Designing a minibinder against a THAP4-like heme-binding beta-barrel protein

The target was a THAP4-like heme-binding beta-barrel domain-containing protein from Eptatretus burgeri, with this sequence: MLRKNGTEKMHVDMKTRSMTSGCLERSVSWWFNLDVGNNINSSLNSLPLHPDVAHLEWLLGHWESKTLGQGTYPTIKSFHYHEQANFTHCGQPLLDYAFYAFHGDTGRPLHREVGFLRPRAGTDQIALIGAQNTGLSIVEEGEVRGKEITLTSHSVSRITFGKEPRVVKTKRILSLDQDGKLRQCFSMATSNQEMRPHLEITYCRLSQMLSRVTEKWDMVL

The starting design was a helical minibinder of 65 residues: SERQRRIDEFLDKYGAETVAASLRIVARAIENQSNPPPGAVEARRQYSRAIEILFALRELLDELL

The predicted pose of the binder on its target:
């Protein structure tokens, strides 16, 4: 009875505060100090990161990008899409990765690519082993220099009933910029077109973006 | 003030309750190291909107500071 009364009174107070703009400004800051800072790093560290991938720690986590549609003139009438990049591990000497696109309005899934990033122990060498929902399978190899990974295709395969044109070569750059944003530049050559840029995306780390937003919100109050 | 006017415009556009709910959705996704699976269409839609609001809020705050 006492817990129920205390819990419901506090819950009602917080609801009331978050339902008005003045209450929102104060409640948002207070809520996120309690929820965000305590759990993010401990969850990511439940298994120790393998030493062979320690130099890739800067990739780990949840990354989100707001699509930059092809700048259409006179209007931007095409839909927007969101790109998500996830890098995780389970204590083995490699990372799991996933790149997902989905429709910004409907949430419908679009392009998907999943696989592994596997460094060669004791070297700057690294490989990407991946598959796409388009029916493509890739092995890319290259090197890590600081917080930049440069990869070129070693092997490109696809299902025999996939759509033309065929992807025959790929190049990929993953890098962390000075603002802590992840950039991915992906280029491909097809059976009917020379190597050219296909995708250039900048992601924000979701935890960092939330932390900065809550900190700056407090500063403008 | 100009700062307060910009904040009020943002909250009028999205709704103060919607902004707060969106930040909670993002915080839970971070805490759980998960987001809605692709087939959970309504949950995906809510998550996508929450991400959009977070980007818009970050952009506003970057301009004000």
């Amino acid at each position: 009875m006492l817990r129920k009364n205390g819990t419901e009174k506090m819950h009602v107070d917080m609801k009331t505060r978050s339902m008005t703009s003045g209450c929102l400004e104060r409640s948002v800051s207070w809520w996120f100090n309690l929820d965000v800072g305590n759990n993010i790093n401990s969850s990511l560290n439940s298994l120790p990161l393998h030493p062979d991938v320690a130099h890739l720690e800067w990739l780990l986590g949840h990354w989100e990008s707001k699509t930059l549609g092809q700048g259409t003139y006179p209007t931007i009438k095409s839909f927007h899409y969101h790109e998500q990049a996830n890098f995780t591990h389970c204590g083995q000497p490699l990372l799991d990765y996933a790149f997902y696109a989905f429709h910004g309005d409907t949430g419908r899934p679009l392009h998907r690519e999943v696989g592994f990033l596997r460094p060669r122990a004791g070297t700057d060498q690294i490989a990407l082993i991946g598959a796409q929902n388009t029916g493509l399978s890739i092995v890319e190899e290259g090197e890590v220099r600081g917080k930049e990974i440069t990869l070129t295709s070693h092997s490109v395969s696809r299902i025999t009933f996939g759509k033309e044109p065929r992807v025959v070569k790929t190049k990929r750059i993953l890098s962390l910029d000075q603002d802590g944003k992840l950039r991915q530049c992906f280029s491909m050559a097809t059976s009917n077109q020379e190597m050219r840029p296909h995708l250039e995306i900048t992601y924000c780390r979701l935890s960092q973006m939330l932390s900065r937003v809550t900190e700056k919100w407090d500063m403008v109050l | 003030s100009e700062r307060q006017r910009r904040i009020d415009e943002f909250l009028d556009k999205y709704g103060a309750e919607t902004v707060a709910a969106s930040l909670r959705i993002v915080a839970r996704a971070i805490e759980n190291q998960s987001n809605p699976p692709p087939g959970a269409v309504e949950a995906r839609r809510q998550y996508s909107r929450a991400i959009e609001i977070l980007f818009a809020l970050r952009e506003l705050l970057d301009e004000l500071l």

The site had two main parts. The target's helical stretch from Leu206 to Val220 offered greasy side chains, bordered by Arg212 and Lys216. Beside it lay a more polar strand surface carrying His62, Glu64, His82 and Gln84. Every structure and outcome here was computed, and none was tested by experiment.

We begin with L54D. The binder's Leu54, in its third helix, rested against the target's Met209, Leu210 and Val213. The prediction, in summary, was a setback. The aspartate kept only Met209, and the binder moved on the site. A short, charged side chain probably could not repay the cost of shedding water in so oily a patch.

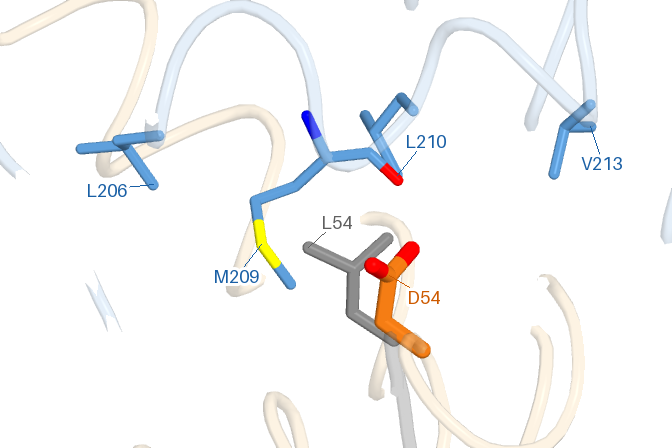
L54D beside target Met209, Leu210 and Val213, with the old side chain gray, the new one orange and the target's residues blue. Dashes in these pictures mark polar contacts in a single prediction; the text counts only contacts that most of the models share.

The next variant paired A27Q with I30K in the second helix. Ala27 grazed the target's Val36 and Leu210, while Ile30 lay against Ile40, Leu206, Ser207 and Leu210. Together they made for a worse predicted binder. Gln27 just reached Leu210, the lysine lost Ile40 and Leu206, and the pose moved. Polar groups on a greasy face were a plausible cause, though neither change was tested alone.

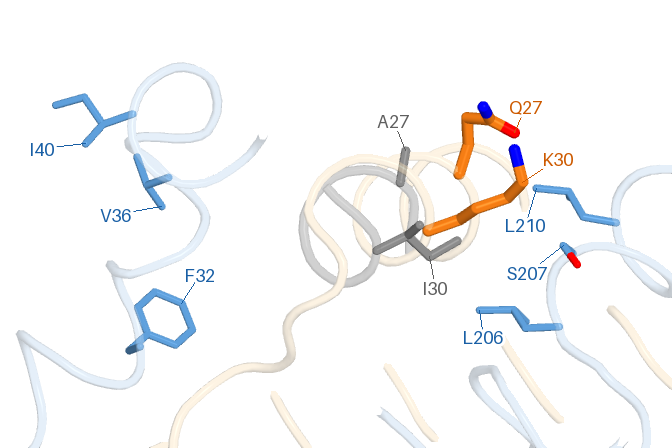
A27Q and I30K near target Val36, Ile40, Leu206 and Leu210.

R44Q replaced a third-helix arginine that leaned on the target's Phe102 and Gly107. With this change, recognition was expected to continue much as before. Glutamine kept both neighbors, suggesting that the positive charge mattered little.

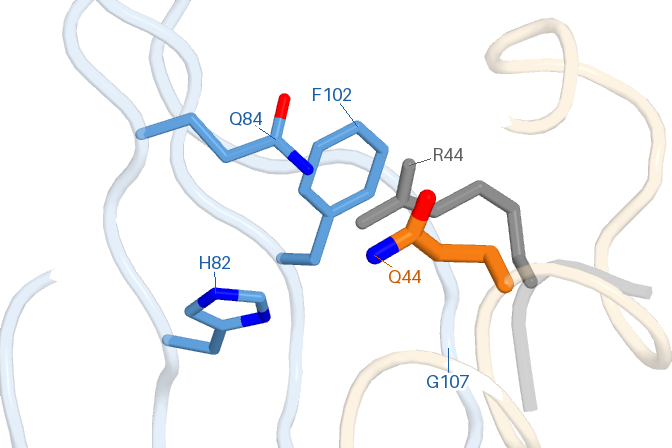
R44Q with target Gln84, Phe102 and Gly107.

I51Y changed an isoleucine lying between the target's Glu64 and Leu206. Compared with the running best, predicted binding was weaker. The tyrosine added Ser65 and His82 and hydrogen-bonded to the backbone of Glu64, but the binder's Asn35 lost its bond to the target's Gln84. Making room for the ring may have cost more than its new contacts returned.

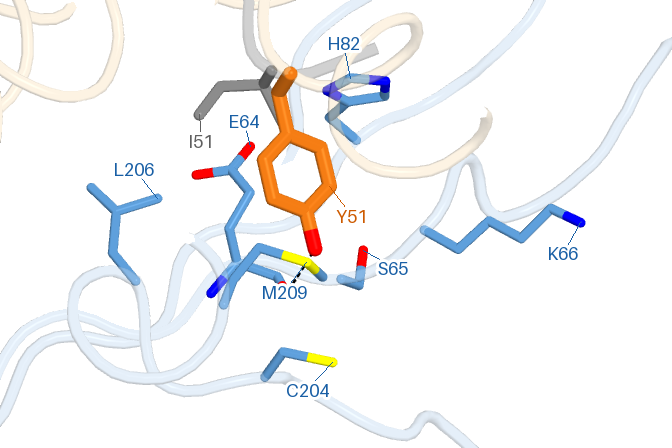
I51Y among target Glu64, Ser65, His82 and Leu206.

Then came R45L with I51A. Arg45 skimmed the target's Asp105, Thr106 and Gly107, and Ile51 again touched Glu64 and Leu206. The computed effect on engagement was a large reduction. Leu45 settled against Thr106 and Gly107, but Ala51 fell short of Leu206, and the binder's Tyr47 lost its hydrogen bond to the target's Glu64. Alanine may have left a gap, although removing a positive charge near Asp105 could also have hurt.

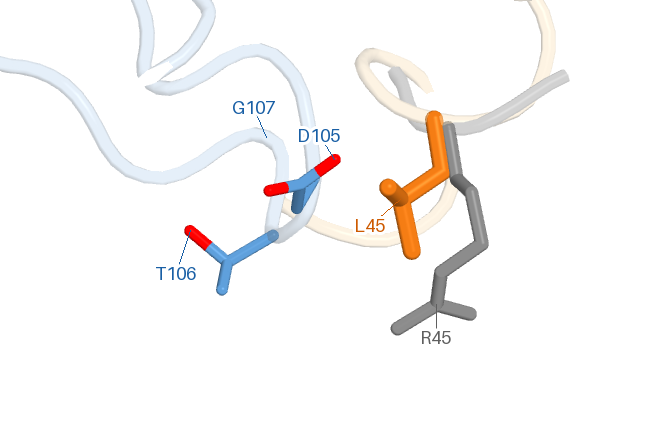
R45L beside target Asp105, Thr106 and Gly107.

N35G and R58L were tried together. Asn35, in a binder loop, hydrogen-bonded to the target's Gln84. Arg58, in the third helix, touched Met209 and Val213, with its charge close to the target's Lys181. This pair greatly increased predicted affinity, and both changes entered the running best. Leu58 nestled against Val213, Arg212 and Lys216. Gly35 made only glancing contact, and the binder's Arg44 now bonded to Gln84. Leucine probably relieved repulsion while suiting the carbon stems of the basic side chains, and glycine may have eased the loop, but their shares could not be separated.

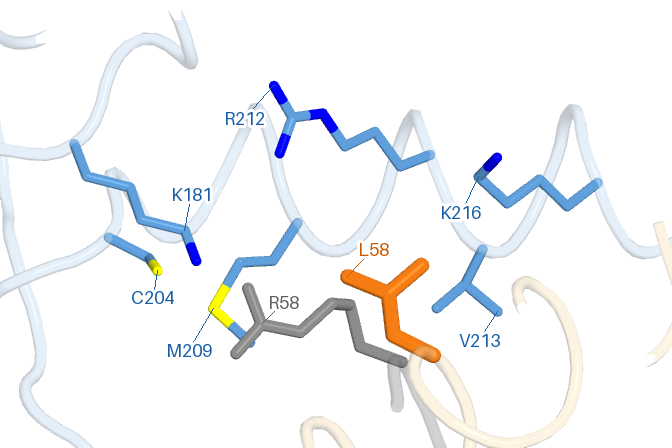
R58L with target Lys181, Met209, Arg212, Val213 and Lys216.

On that background came A27V with G35V. Ala27 now touched the target's Phe32, and Gly35 hovered near His62 and Gln84. The predicted result was a step backward. Val27 met Leu210 instead, Val35 only brushed the strands, and the binder's Arg44 and Tyr47 lost their bonds to Gln84 and His62, respectively. Either branched side chain might have crowded its surroundings.

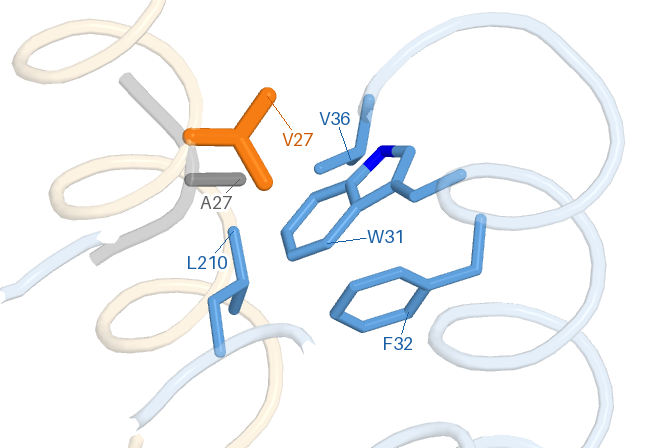
A27V near target Phe32, Val36 and Leu210.

Another variant combined I30V and Y47H. Ile30 contacted the target's Met10, Leu206, Ser207 and Leu210, and Tyr47 hydrogen-bonded to His62 and Glu64. The modelled binder was about as good as before, and the pair was left behind. Valine lost only Met10, and histidine kept the bond to Glu64. Each apparently preserved enough of its predecessor's chemistry.

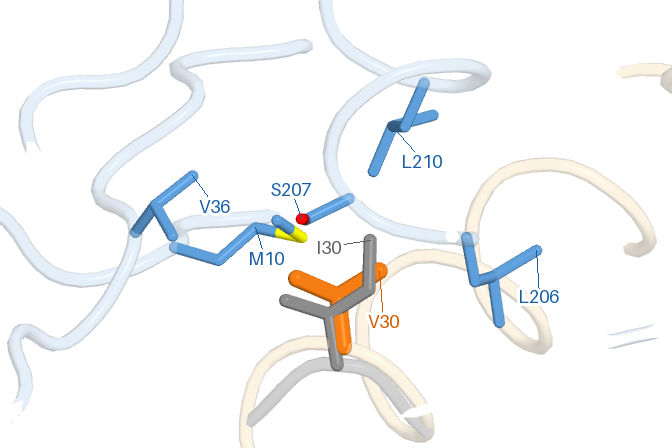
I30V with target Met10, Leu206, Ser207 and Leu210.

A16M came with D62Q. Ala16, in the second helix, was just within reach of the target's Leu24, while Asp62, in the third, formed a salt bridge with Lys216. Recognition was predicted to stay about level. Met16 reached Trp31 and Phe32, and Gln62 stayed against Lys216 without the charge pairing. A gain may have offset a loss, or neither mattered much.

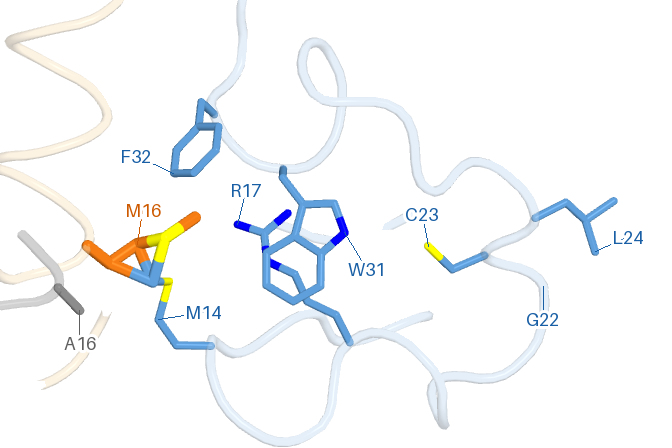
A16M near target Leu24, Trp31 and Phe32.

I51V trimmed an isoleucine whose one clear partner was now the target's Glu64. Against the running best, predicted binding was roughly equivalent. Valine kept that contact. Taken with the tyrosine and alanine variants, this suggested a preference for a medium-sized aliphatic side chain, though the background had changed.

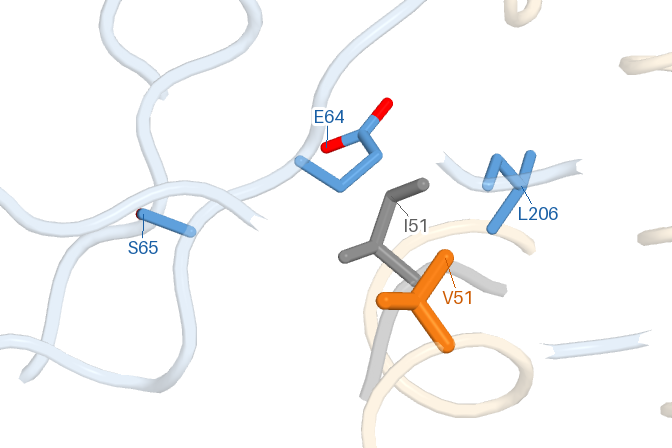
I51V with target Glu64, Ser65 and Leu206.

L57Y altered a third-helix leucine resting on the target's Val213. Engagement was predicted to fall sharply. The tyrosine kept Val213 and reached Trp217, but the binder's Ile7 lost Trp217, and its second helix traded contacts around Trp31 and Phe32 for others. The larger ring may have disturbed how the neighboring helices sat.

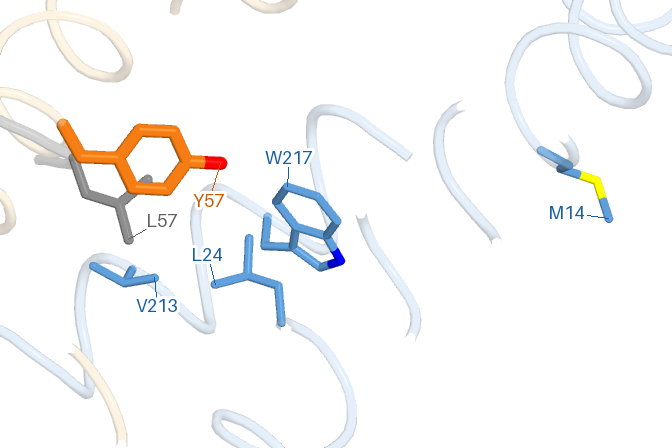
L57Y beside target Val213 and Trp217.

L65V shortened the binder's terminal residue, which touched the target's Lys216, Met219 and Val220. This left computed affinity essentially unaltered. Valine gave up Val220, a contact that seemed dispensable at the chain's end.

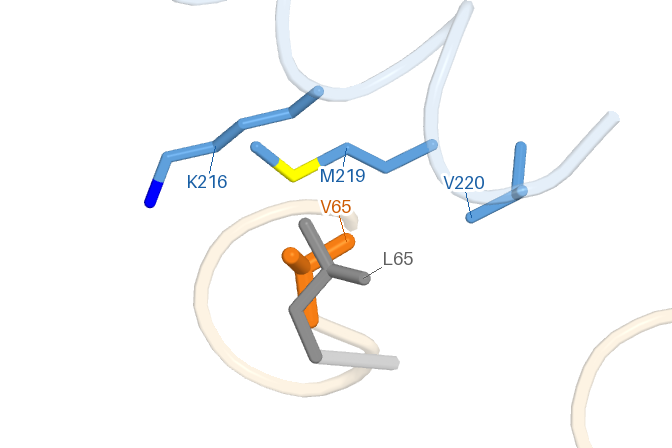
L65V with target Lys216, Met219 and Val220.

S48R replaced a third-helix serine that hydrogen-bonded to the target's His82. The prediction was an improvement, and Arg48 joined the running best. It kept the His82 bond, formed a salt bridge with Glu64 and bonded to the backbone of Ser65. The binder's Ser34 and Gly35 also gained bonds to the target's Gln84. Arginine's reach, charge and hydrogen-bond donors likely suited this polar surface with its acidic residue.

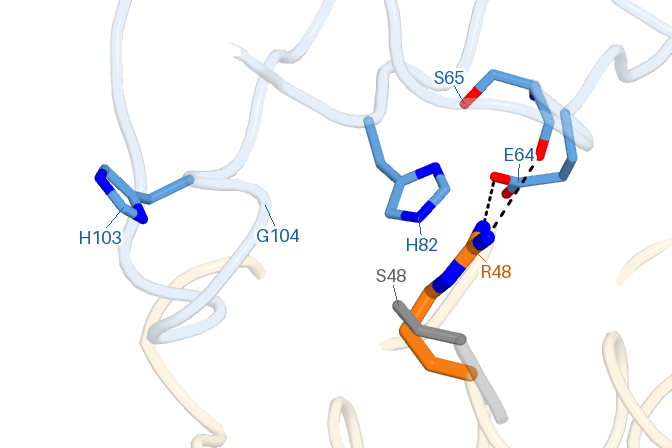
S48R with target Glu64, Ser65 and His82.

F55K changed a third-helix phenylalanine lying against the target's Lys66, Cys204 and Met209. It made for a far worse predicted binder. Lysine retained only Met209, the binder shifted, and the bonds to the target's Gln84 disappeared. The broad ring had probably steadied the pose, and a positive charge near Lys66 would have been a poor substitute.

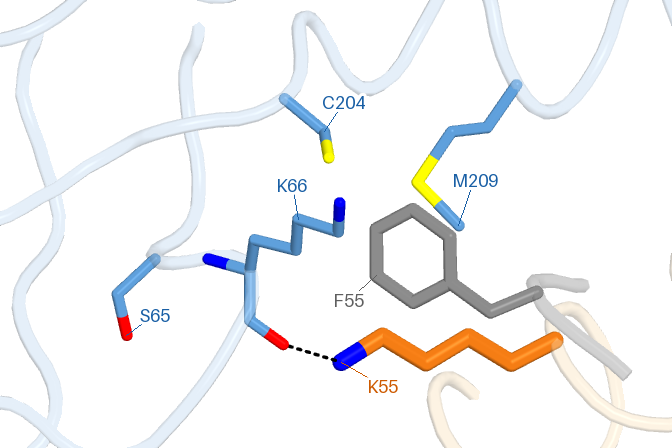
F55K among target Lys66, Cys204 and Met209.

R3F was paired with A29I. Arg3, in the first helix, touched the target's Val220, and Ala29, in the second, lightly met His62 and Leu206. With both changes, recognition was expected to deteriorate severely. Phe3 kept Val220 and Ile29 pressed on both neighbors, but the pose moved, and the binder lost its Arg48 salt bridge and its loop bonds to Gln84. Isoleucine may have acted as a wedge, though Phe3 could not be excluded.

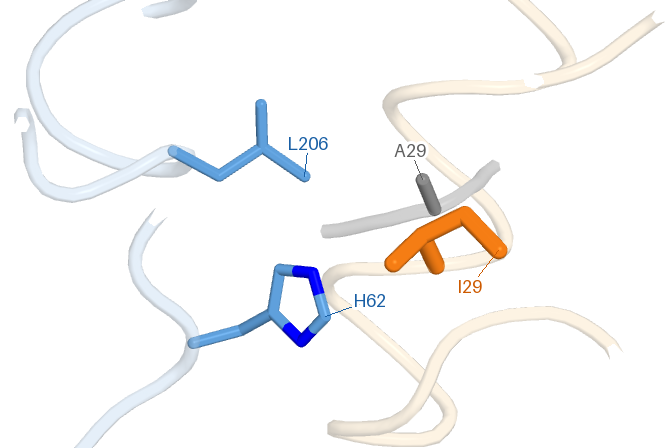
A29I beside target His62 and Leu206.

Next were L23E and L58A. Leu23, in the second helix, skimmed the target's Phe32 and Leu210, while Leu58 covered Met209, Arg212, Val213 and Lys216. Relative to the running best, modelled binding was weaker. Glu23 grazed Leu210 and Thr214, and Ala58 scarcely reached Val213. The binder shifted, taking its Leu54 away from Leu210 and Val213. Lost hydrophobic cover was a likely cause, possibly compounded by the new charge.

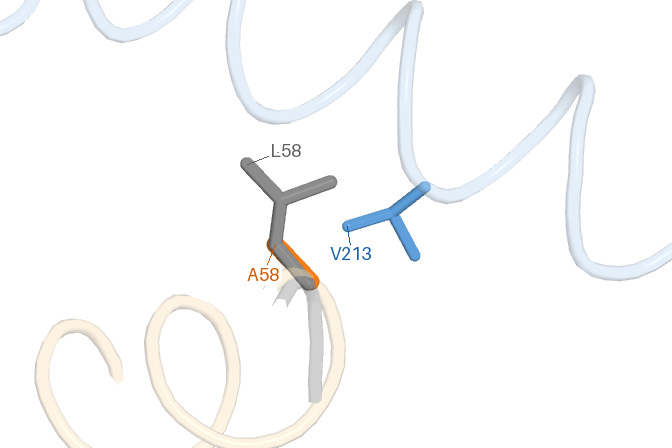
L58A near target Val213, with the old binder laid onto the new pose.

R24N replaced a second-helix arginine lying along the target's Trp31. Predicted engagement was comparable to that of the running best. Asparagine made only faint contact, but the binder's Ala20 now met the ring, perhaps compensating.

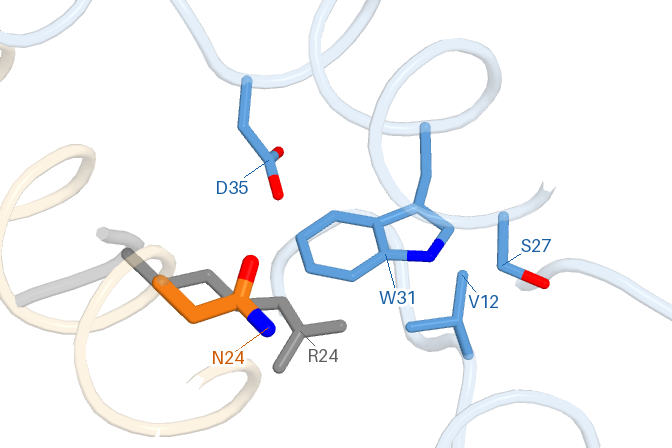
R24N near target Ser27, Trp31 and Asp35.

R44Y revisited the arginine that now bonded to the target's Gln84 and touched Phe102. The change made little difference to predicted affinity. Tyrosine lay against Phe102 and Gly107, while the Gln84 bonds from binder positions 34, 35 and 44 vanished. As with glutamine, the position seemed tolerant, and those bonds were apparently not essential.

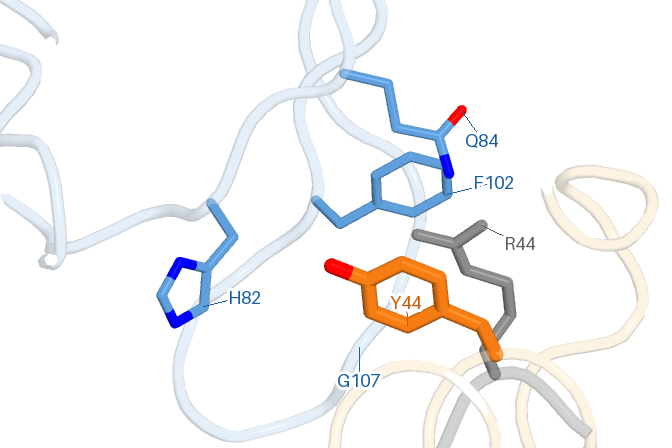
R44Y with target Gln84, Phe102 and Gly107.

The best design overall carried N35G, S48R and R58L. It was predicted to bind far better than the start, with a confidently modelled interface. Its sequence was: SERQRRIDEFLDKYGAETVAASLRIVARAIENQSGPPPGAVEARRQYRRAIEILFALLELLDELL

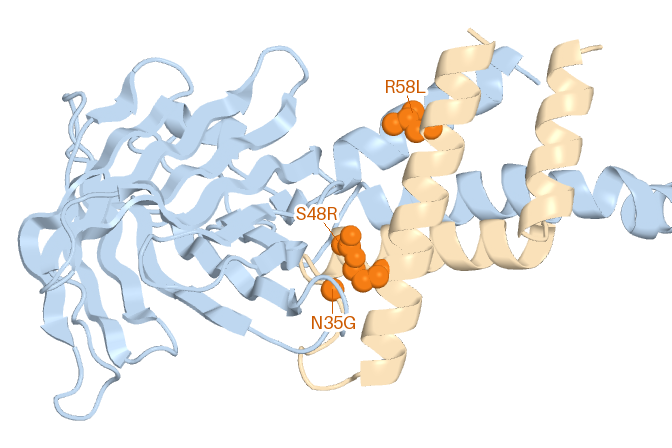
The final complex, with the target pale blue, the binder pale orange and the side chains that differ from the start as orange spheres.

So what did this target want? The predictions favored a hydrophobic face on the binder's third helix, with Leu54, Phe55, Leu57 and Leu58 covering the target's helix around Met209 and Val213. On the strand side, they favored a long, positive hydrogen-bond donor at binder position 48, reaching the target's Glu64, Ser65 and His82, with a medium aliphatic residue at 51. Paired changes gave softer support for an aliphatic residue at 30, alanines at 27 and 29, and glycine at 35. Binder positions 24, 44 and 65 tolerated the substitutions tried.

The predictions disfavored charges at binder positions 54 and 55, bulky rings at 51 and 57 and, less certainly, arginine or alanine at 58. Extra contacts were no guarantee of a better prediction, since larger side chains often gained them while others were lost elsewhere.